The target is a CpXC domain-containing protein from Bacteroidia, or possibly one domain of it. Its site spans several strands and their neighboring loops.

Target sequence: MYSNFICPKCRNALNVDRHVVFIVEKAEGTRGLLLMSAELGDYSIRNNPQIEIEEGERLEFYCPLCQTRLNVHYHPNLVRVLMVDEQDVESQVLFSRIVGQKSTYLIRDGKVEPFGFESSAYLDALM

The starting design is a helical minibinder of 91 residues: GKEKLKKIFEEMFKIMEEFAKLYRKVDEDADNEKFKKLKKKANKFLMKMLYYALKFFISDDPDDEEFENKFEMAKEIAEEALKKLEKEEKQ

Here is the predicted structure of the unmutated complex.
């Protein structure tokens, strides 16, 4: 089962089937598409062949449609999108922009639900 | 195979960048209802273009003509939508 993900600025859906699609940019300016799983806790990724992405790499994340930067102001390593479940309940989803970090946070009604083996990494920043 | 996929992503990124440049110039709260309607339509075709490029990539069949042809059709429609948006922005 996978959820629908939405850009927090333009509110367009970011899903292609079970994938959530982002534009990513490496530090040297090379850009590509990164596909992440729409299933929370699944950290598999795919990227287009022109961009090589390495574990530990810190990427810039952008909406593929409006190209707004998806970083949050309160932590340099967190990216924010919106998620809508089957009951049309909207939540914030935060995840690490560092490749290979398995830390995801679902925020709903002011409560934080962490996912992933490395989810303790950013909990203090989220309270 | 690989050359087709590389070309598809290069063309897609070029078009997406042109849309992004235009959208960054335009005040979302502007009173231009015609521009707002064209933008919604353009975003639909942008998403279709993205969808077919990714389905071609994901399928592991780099010679799948069906997805390539659908990508090209969506790309052409997206390019025409871009021209209409640029014309409307300047009015």
């Amino acid at each position: 089962m996978y959820s629908n993900f939405i850009c927090p600025k333009c509110r367009n859906a970011l899903n292609v089937d079970r994938h959530v699609v982002f534009i990513v940019e490496k530090a040297e300016g090379t850009r590509g598409l990164l596909l992440m799983s729409a299933e929370l806790g699944d950290y598999s990724i795919r990227n287009n062949p022109q961009i090589e992405i390495e574990e530990g790499e810190r990427l810039e994340f952008y909406c593929p449609l409006c190209q707004t930067r998806l970083n949050v102001h309160y932590h340099p390593n967190l990216v924010r999108v919106l998620m809508v479940d089957e009951q049309d309940v909207e939540s914030q989803v935060l995840f690490s922009r560092i490749v290979g970090q398995k830390s995801t946070y679902l925020i709903r009604d002011g409560k934080v639900e962490p996912f992933g083996f490395e989810s303790s990494a950013y909990l203090d920043a989220l309270m | 195979g690989k050359e087709k996929l590389k070309k598809i992503f290069e063309e897609m990124f070029k078009i997406m960048e042109e849309f992004a440049k235009l959208y960054r110039k335009v005040d979302e709260d502007a009173d231009n209802e015609k521009f707002k309607k064209l933008k919604k339509k353009a975003n639909k075709f942008l998403m279709k273009m993205l969808y077919y490029a990714l389905k071609f990539f994901i399928s592991d069949d780099p010679d799948d003509e069906e997805f390539e042809n659908k990508f090209e059709m969506a790309k052409e429609i997206a390019e025409e939508a871009l021209k209409k948006l640029e014309k409307e922005e300047k009015q």

Every structure and binding outcome here is computed, not measured. Each design alters the best design so far and is compared with it, and only improvements are carried forward. Substitutions are always in the binder, whose first and second helices face the site.

Problem: Phe57, in the second helix, lies against target Asn47, Asn48 and Pro49. Is the Phe57→Gln variant predicted to be a stronger binder?

Solution: No, it is predicted to bind about as well. Of those partners Gln57 keeps only Pro49, and binder Glu17 loses its salt bridge to target Arg31. The ring appears dispensable.

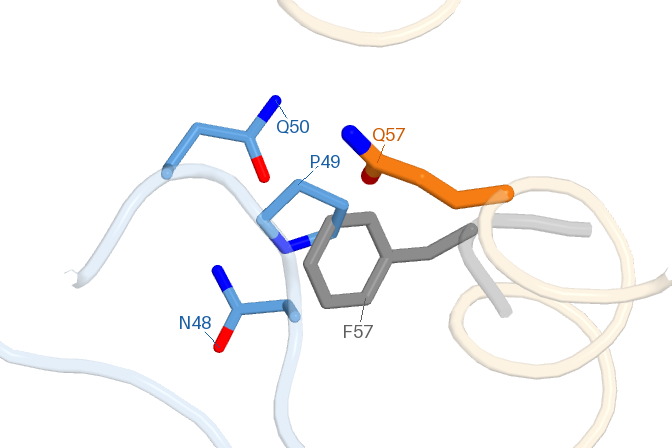
Phe57→Gln beside target Asn48, Pro49 and Gln50, with the old side chain gray, the new orange and the target blue. Each close-up shows one of several predicted models, with close polar atoms joined by dashes; the text counts only contacts that most of the models share.

Problem: Lys6, in the first helix, grazes target Gln50. Does Lys6→Ser compromise predicted binding?

Solution: No, it matches the starting design. Ser6 hydrogen-bonds to Gln50, but such a bond may gain little over bonding to water.

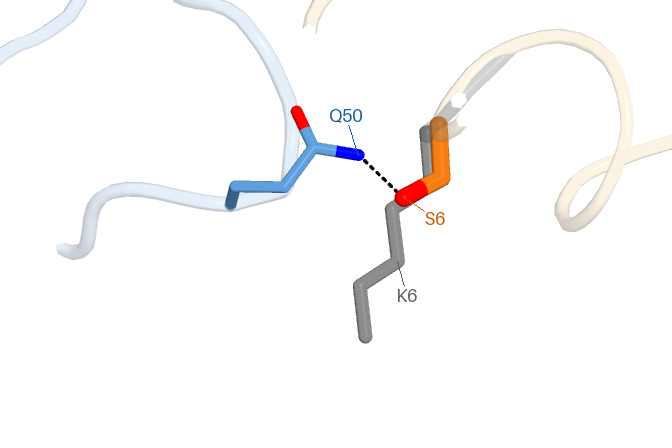
Lys6→Ser beside target Gln50.

Problem: In the first helix, Glu17 pairs with target Arg31, while Asp29 has no lasting target contact. Would you expect Glu17→Asp + Asp29→Ser to loosen the binder's hold?

Solution: No, the modelled hold tightens, and both are kept. Asp17 retains the salt bridge and adds a hydrogen bond to target Gln67. The shorter acid may suit both partners, though Ser29 could also contribute.

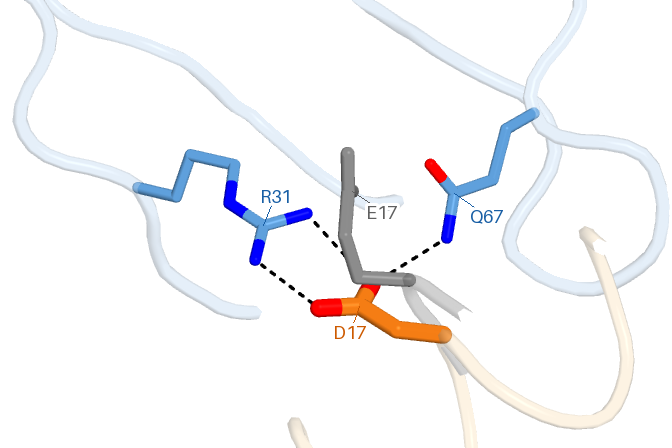
Glu17→Asp with target Arg31 and Gln67.

Problem: Leu54, in the second helix, rests on target Leu33 and Leu35. Is Leu54→Phe predicted to give a stronger binder?

Solution: Yes, stronger, and it is kept. Phe54 meets target Leu35 and Arg46, although both it and binder Phe13 lose Leu33. A broad ring probably covers the leucine and the long arginine side chain better.

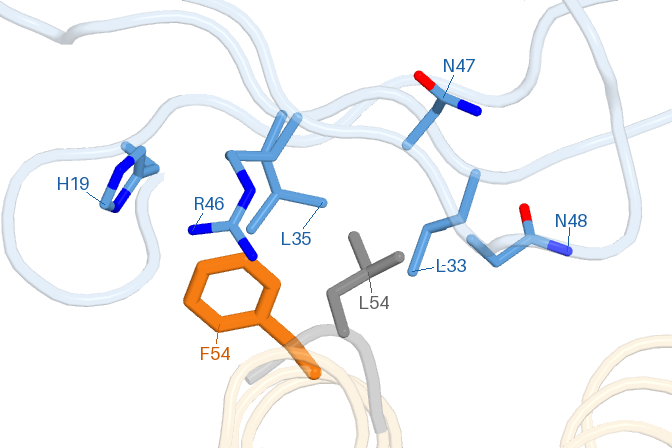
Leu54→Phe near target Leu33, Leu35 and Arg46.

Problem: Phe57 still contacts target Asn47, Asn48 and Pro49. With Phe54 now nearby, does Phe57→Gln compromise predicted binding?

Solution: No, it matches the best design so far. Gln57 touches Asn48 and Pro49 and hydrogen-bonds to the backbone of Asn47, apparently an even trade for the ring.

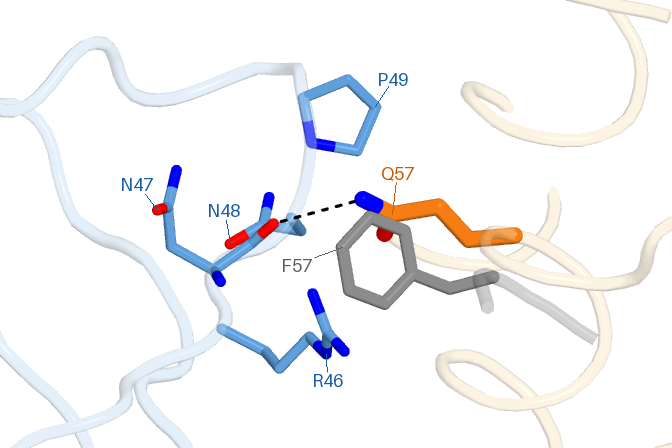
Phe57→Gln with target Asn47, Asn48 and Pro49.

Problem: Binder Asp17 links target Arg31 and Gln67, and Met47, in the second helix, touches target Leu14 and Leu65. Would you expect Asp17→Glu + Met47→Ile to loosen the hold?

Solution: Yes, the computed hold loosens. Glu17 loses the salt bridge and only brushes Gln67, while Ile47 swaps Leu14 for target Val16. Either the longer acid or the stiffer, branched isoleucine could be responsible.

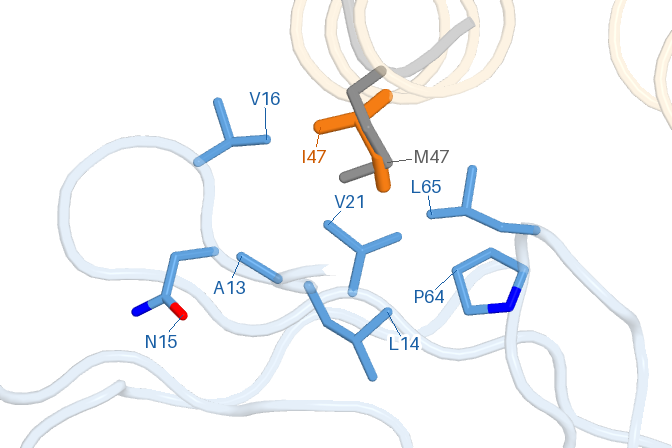
Met47→Ile near target Leu14, Val16 and Leu65.

Problem: Binder Lys21 has no steady partner on the target, and Tyr51, in the second helix, lies on target Val16 and Asp17. Is Lys21→Glu + Tyr51→Lys predicted to bind more strongly?

Solution: Yes, and both go forward. Lys51 keeps Val16 and forms a salt bridge with target Asp17, while Glu21 stays clear. Charge pairing is a plausible reason, though neither substitution is tested alone.

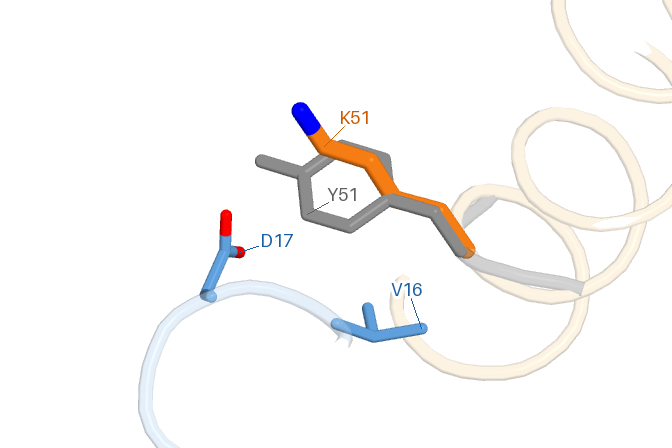
Tyr51→Lys with target Val16 and Asp17.

Problem: Binder Lys6 grazes target Gln50, Val26 makes no steady contact, and Ile58, in the second helix, skims target Arg46. Does Lys6→Leu + Val26→Pro + Ile58→Val compromise predicted binding?

Solution: No, it comes out level. Val58 settles against Arg46, Leu6 still only grazes Gln50, and Pro26 stays clear. These positions seem peripheral, unless their effects cancel.

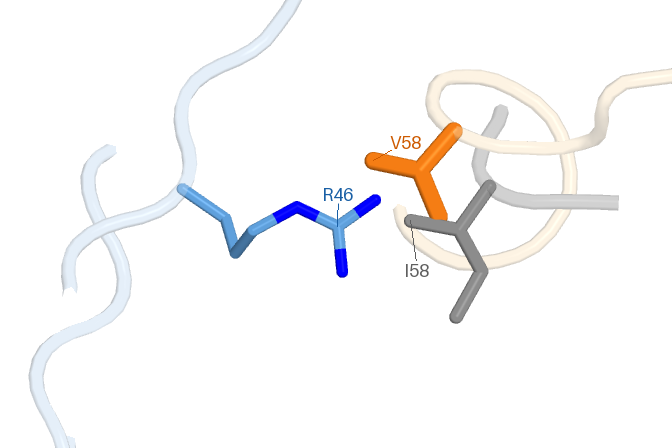
Ile58→Val beside target Arg46.

Problem: Phe13, in the first helix, sits on target Ile23, Arg31 and Gly32. Would you expect Phe13→Tyr to loosen the hold?

Solution: Yes, the predicted hold loosens greatly. Tyr13 hydrogen-bonds to the backbone of target Leu33 but leaves Ile23 and Arg31, and binder Met16 loses a backbone hydrogen bond with target Gln67. The hydroxyl probably pushes the ring out of a snug seat.

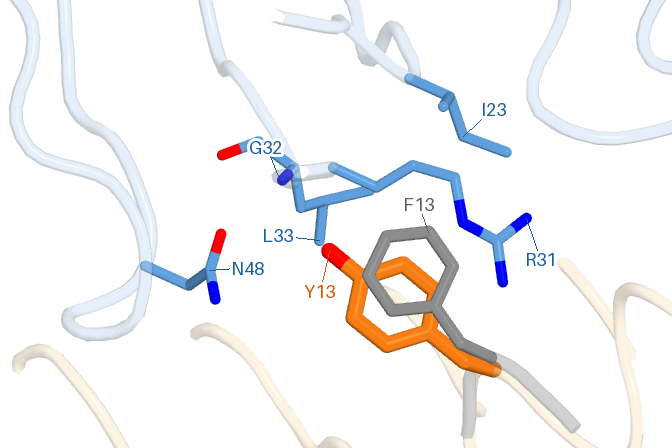
Phe13→Tyr near target Ile23, Arg31, Gly32 and Leu33.

Problem: Binder Ile58 only skims target Arg46. Is the Ile58→Ala variant predicted to be a stronger binder?

Solution: No, it is predicted to bind about as well. Ala58 makes the same glancing contact, so bulk here seems to add little.

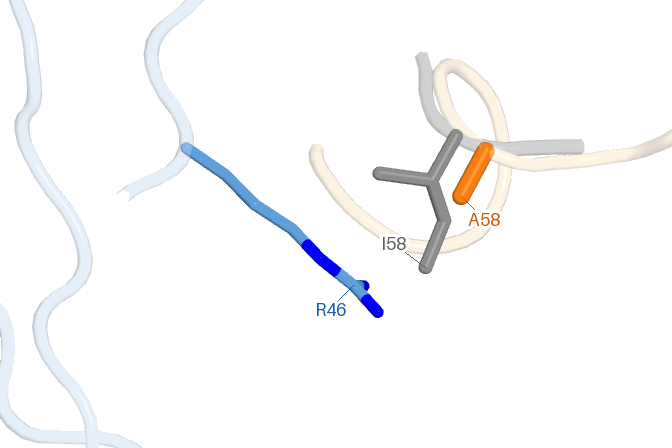
Ile58→Ala beside target Arg46.

Problem: Leu50, in the second helix, contacts target Leu33. Does Leu50→Ile compromise predicted binding?

Solution: No, it is an improvement and is kept. Ile50 holds Leu33 and also reaches target Val21. Branching nearer the backbone likely fits this hydrophobic strand surface better.

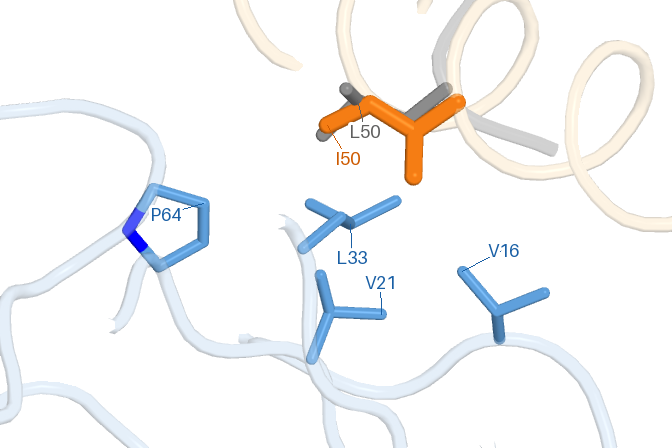
Leu50→Ile with target Val21 and Leu33.

Problem: Binder Ile50 now spans target Val21 and Leu33. Would you expect Ile50→Thr to loosen the hold?

Solution: Yes, the modelled hold loosens. Thr50 keeps Val21 but loses Leu33. Threonine shares isoleucine's branching, so its smaller size and polar hydroxyl are the likely costs.

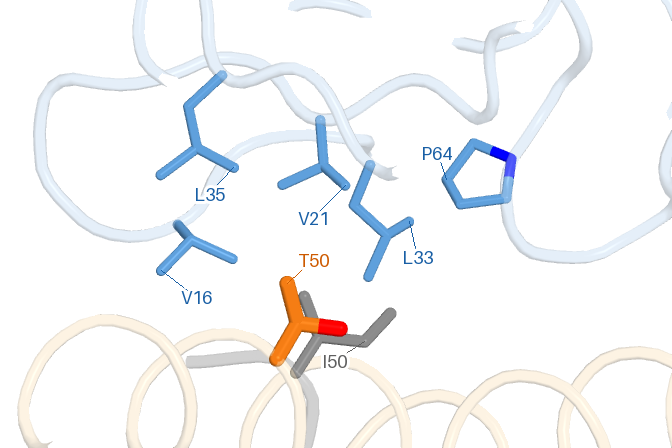
Ile50→Thr near target Val21 and Leu33.

Problem: In the first helix, Phe13 sits on target Ile23, Arg31 and Gly32, and Ala20 touches target Gln67. Is Phe13→Trp + Ala20→Tyr predicted to give a stronger binder?

Solution: No, a far weaker one. Both keep their partners and Trp13 adds target Leu33, but binder Asp17 loses its bond to Gln67 and binder Phe9 leaves Leu33. Either large ring may crowd its neighbors.

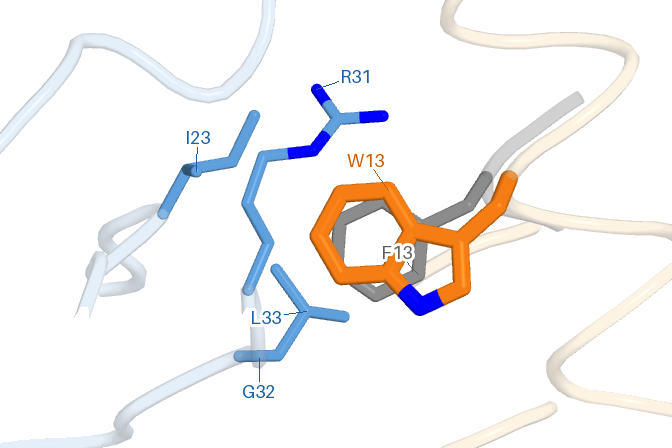
Phe13→Trp with target Ile23, Arg31, Gly32 and Leu33.

Problem: Binder Phe13 covers target Ile23, Arg31 and Gly32, while Ile50 covers target Val21 and Leu33. Does Phe13→Leu + Ile50→Lys compromise predicted binding?

Solution: Yes, severely. No reliable bound arrangement emerges, so the new contacts are unknown. Losing the ring, putting a charge on a hydrophobic patch, or both could explain it.

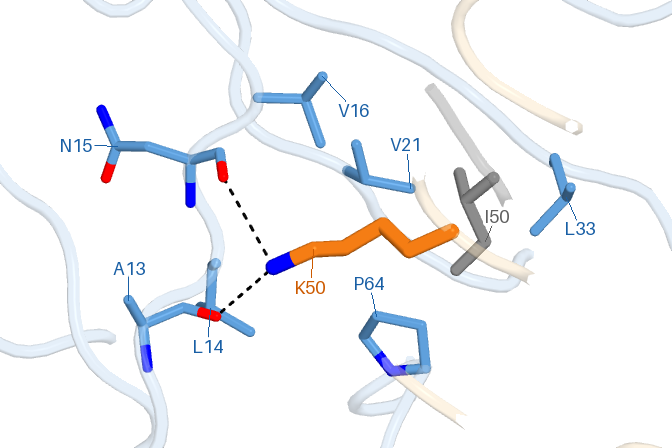
Ile50→Lys near target Val21 and Leu33.

Problem: Binder Met47 nestles among target Leu14, Val21 and Leu65. Would you expect Met47→His to loosen the hold?

Solution: Yes, the computed hold loosens. His47 hydrogen-bonds to the backbone of target Asn15 but gives up Leu14 and Val21, and binder Asn43 loses target Asn12 and Leu65. Flexible, nonpolar methionine probably fills this space better than a polar ring.

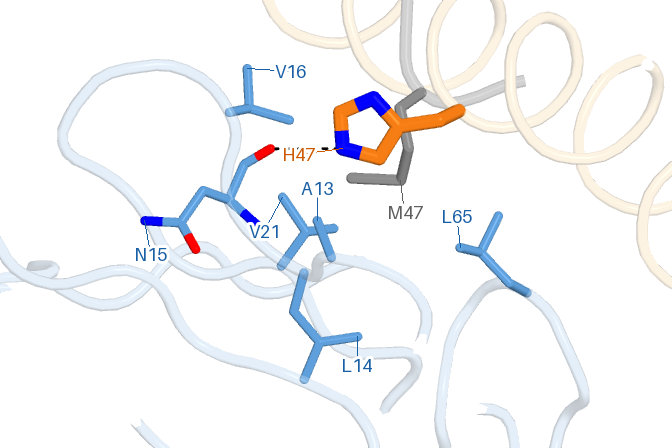
Met47→His near target Leu14, Asn15, Val21 and Leu65.

Problem: Binder Lys6 touches target Gln50, binder Asp17 links target Arg31 and Gln67, and Phe54 rests on target Leu35 and Arg46. Is Lys6→Tyr + Asp17→Phe + Phe54→Tyr predicted to bind more strongly?

Solution: No, far more weakly. Tyr6 and Tyr54 gain hydrogen bonds with target Gln50 and His19 respectively, but Phe17 cannot make the acid's polar links, and binder Phe13 slips off target Ile23 and Arg31. Those losses may dominate, though no substitution is isolated.

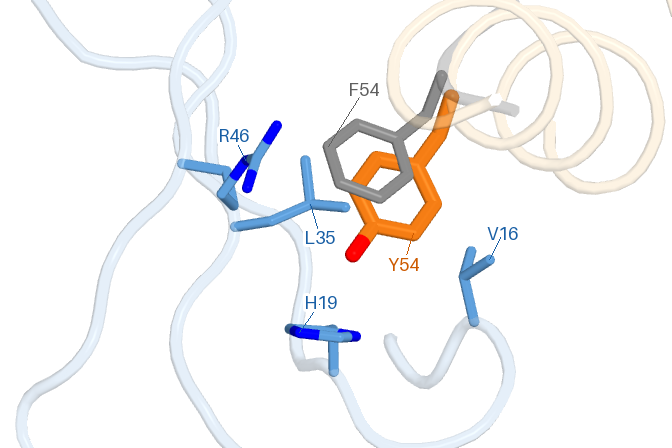
Phe54→Tyr with target His19, Leu35 and Arg46.

Problem: Phe9, in the first helix, touches target Leu33 and Asn48, while Lys51 touches target Val16 and pairs with target Asp17. Would Phe9→Tyr + Lys51→Ala compromise predicted binding?

Solution: No, it matches the best design so far. Tyr9 leaves Leu33 and hydrogen-bonds to the backbone of target Arg31, and Ala51 keeps only Val16. The lost salt bridge is either offset or worth little.

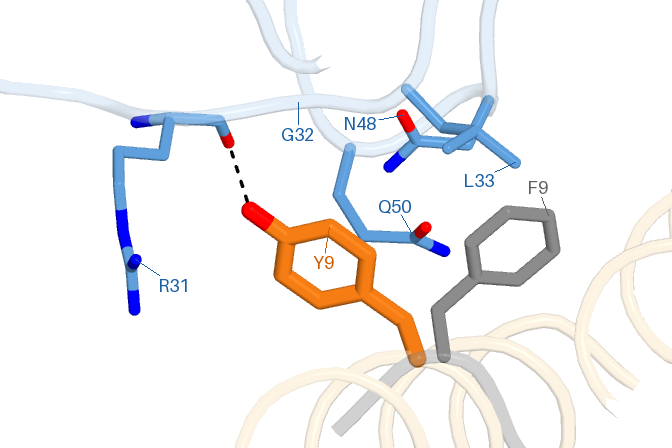
Phe9→Tyr near target Arg31, Leu33, Asn48 and Gln50.

Problem: In the second helix, Asn43 hydrogen-bonds to target Asn12 and touches target Leu65, and Phe57 meets target Asn47 and Pro49. Phe71, in the third, makes no steady contact. Would you expect Asn43→Ala + Phe57→Gln + Phe71→Tyr to loosen the hold?

Solution: No, the predicted hold tightens, and all three are kept. Ala43 retains Leu65, Gln57 bonds to the backbone of Asn47, and Tyr71 stays clear. Binder Met16 and Phe54 gain target Leu33, suggesting closer seating, but no single substitution can take the credit.

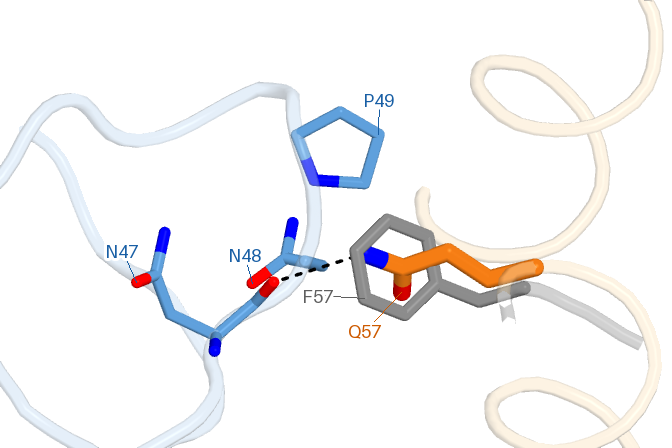
Phe57→Gln with target Asn47, Asn48 and Pro49.

That design is the best overall, with a confidently modelled interface and far stronger predicted binding than the start: GKEKLKKIFEEMFKIMDEFAELYRKVDESADNEKFKKLKKKAAKFLMKMIKYAFKFQISDDPDDEEFENKYEMAKEIAEEALKKLEKEEKQ

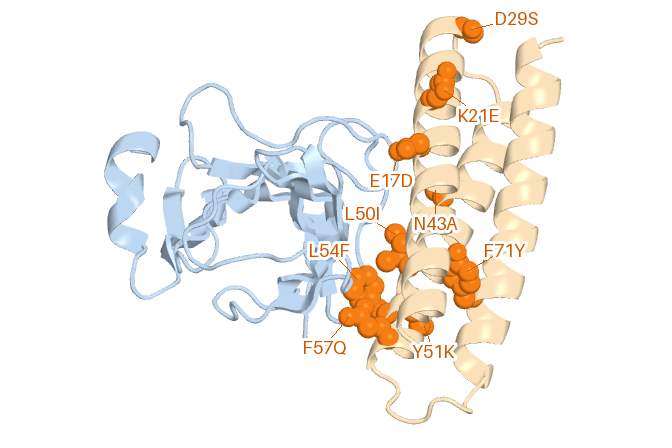
The final complex, with the target pale blue, the binder pale orange and side chains that differ from the start as orange spheres.

What does this target want? The predictions favor a hydrophobic center fitted to its strands. Binder Phe13 lies over target Ile23 and Gly32, Ile50 over target Val21 and Leu33, and Phe54 over target Leu35 and Arg46, with flexible Met47 reaching target Leu14 and Leu65.

Around that center, the favored designs carry a short acid at binder position 17 for target Arg31 and Gln67, and small Ala20 and Ala43. Binder Lys51 complements target Asp17, though it may be replaceable. Binder positions 6, 57 and 58 tolerate the smaller side chains tried.

The predictions argue against a hydroxyl on binder Phe13 and polar residues at binder positions 47 and 50. Less certainly, they argue against resizing Phe13, adding bulk at binder position 20, or replacing binder Asp17. A new hydrogen bond is not expected to repay the loss of well-fitted hydrophobic packing.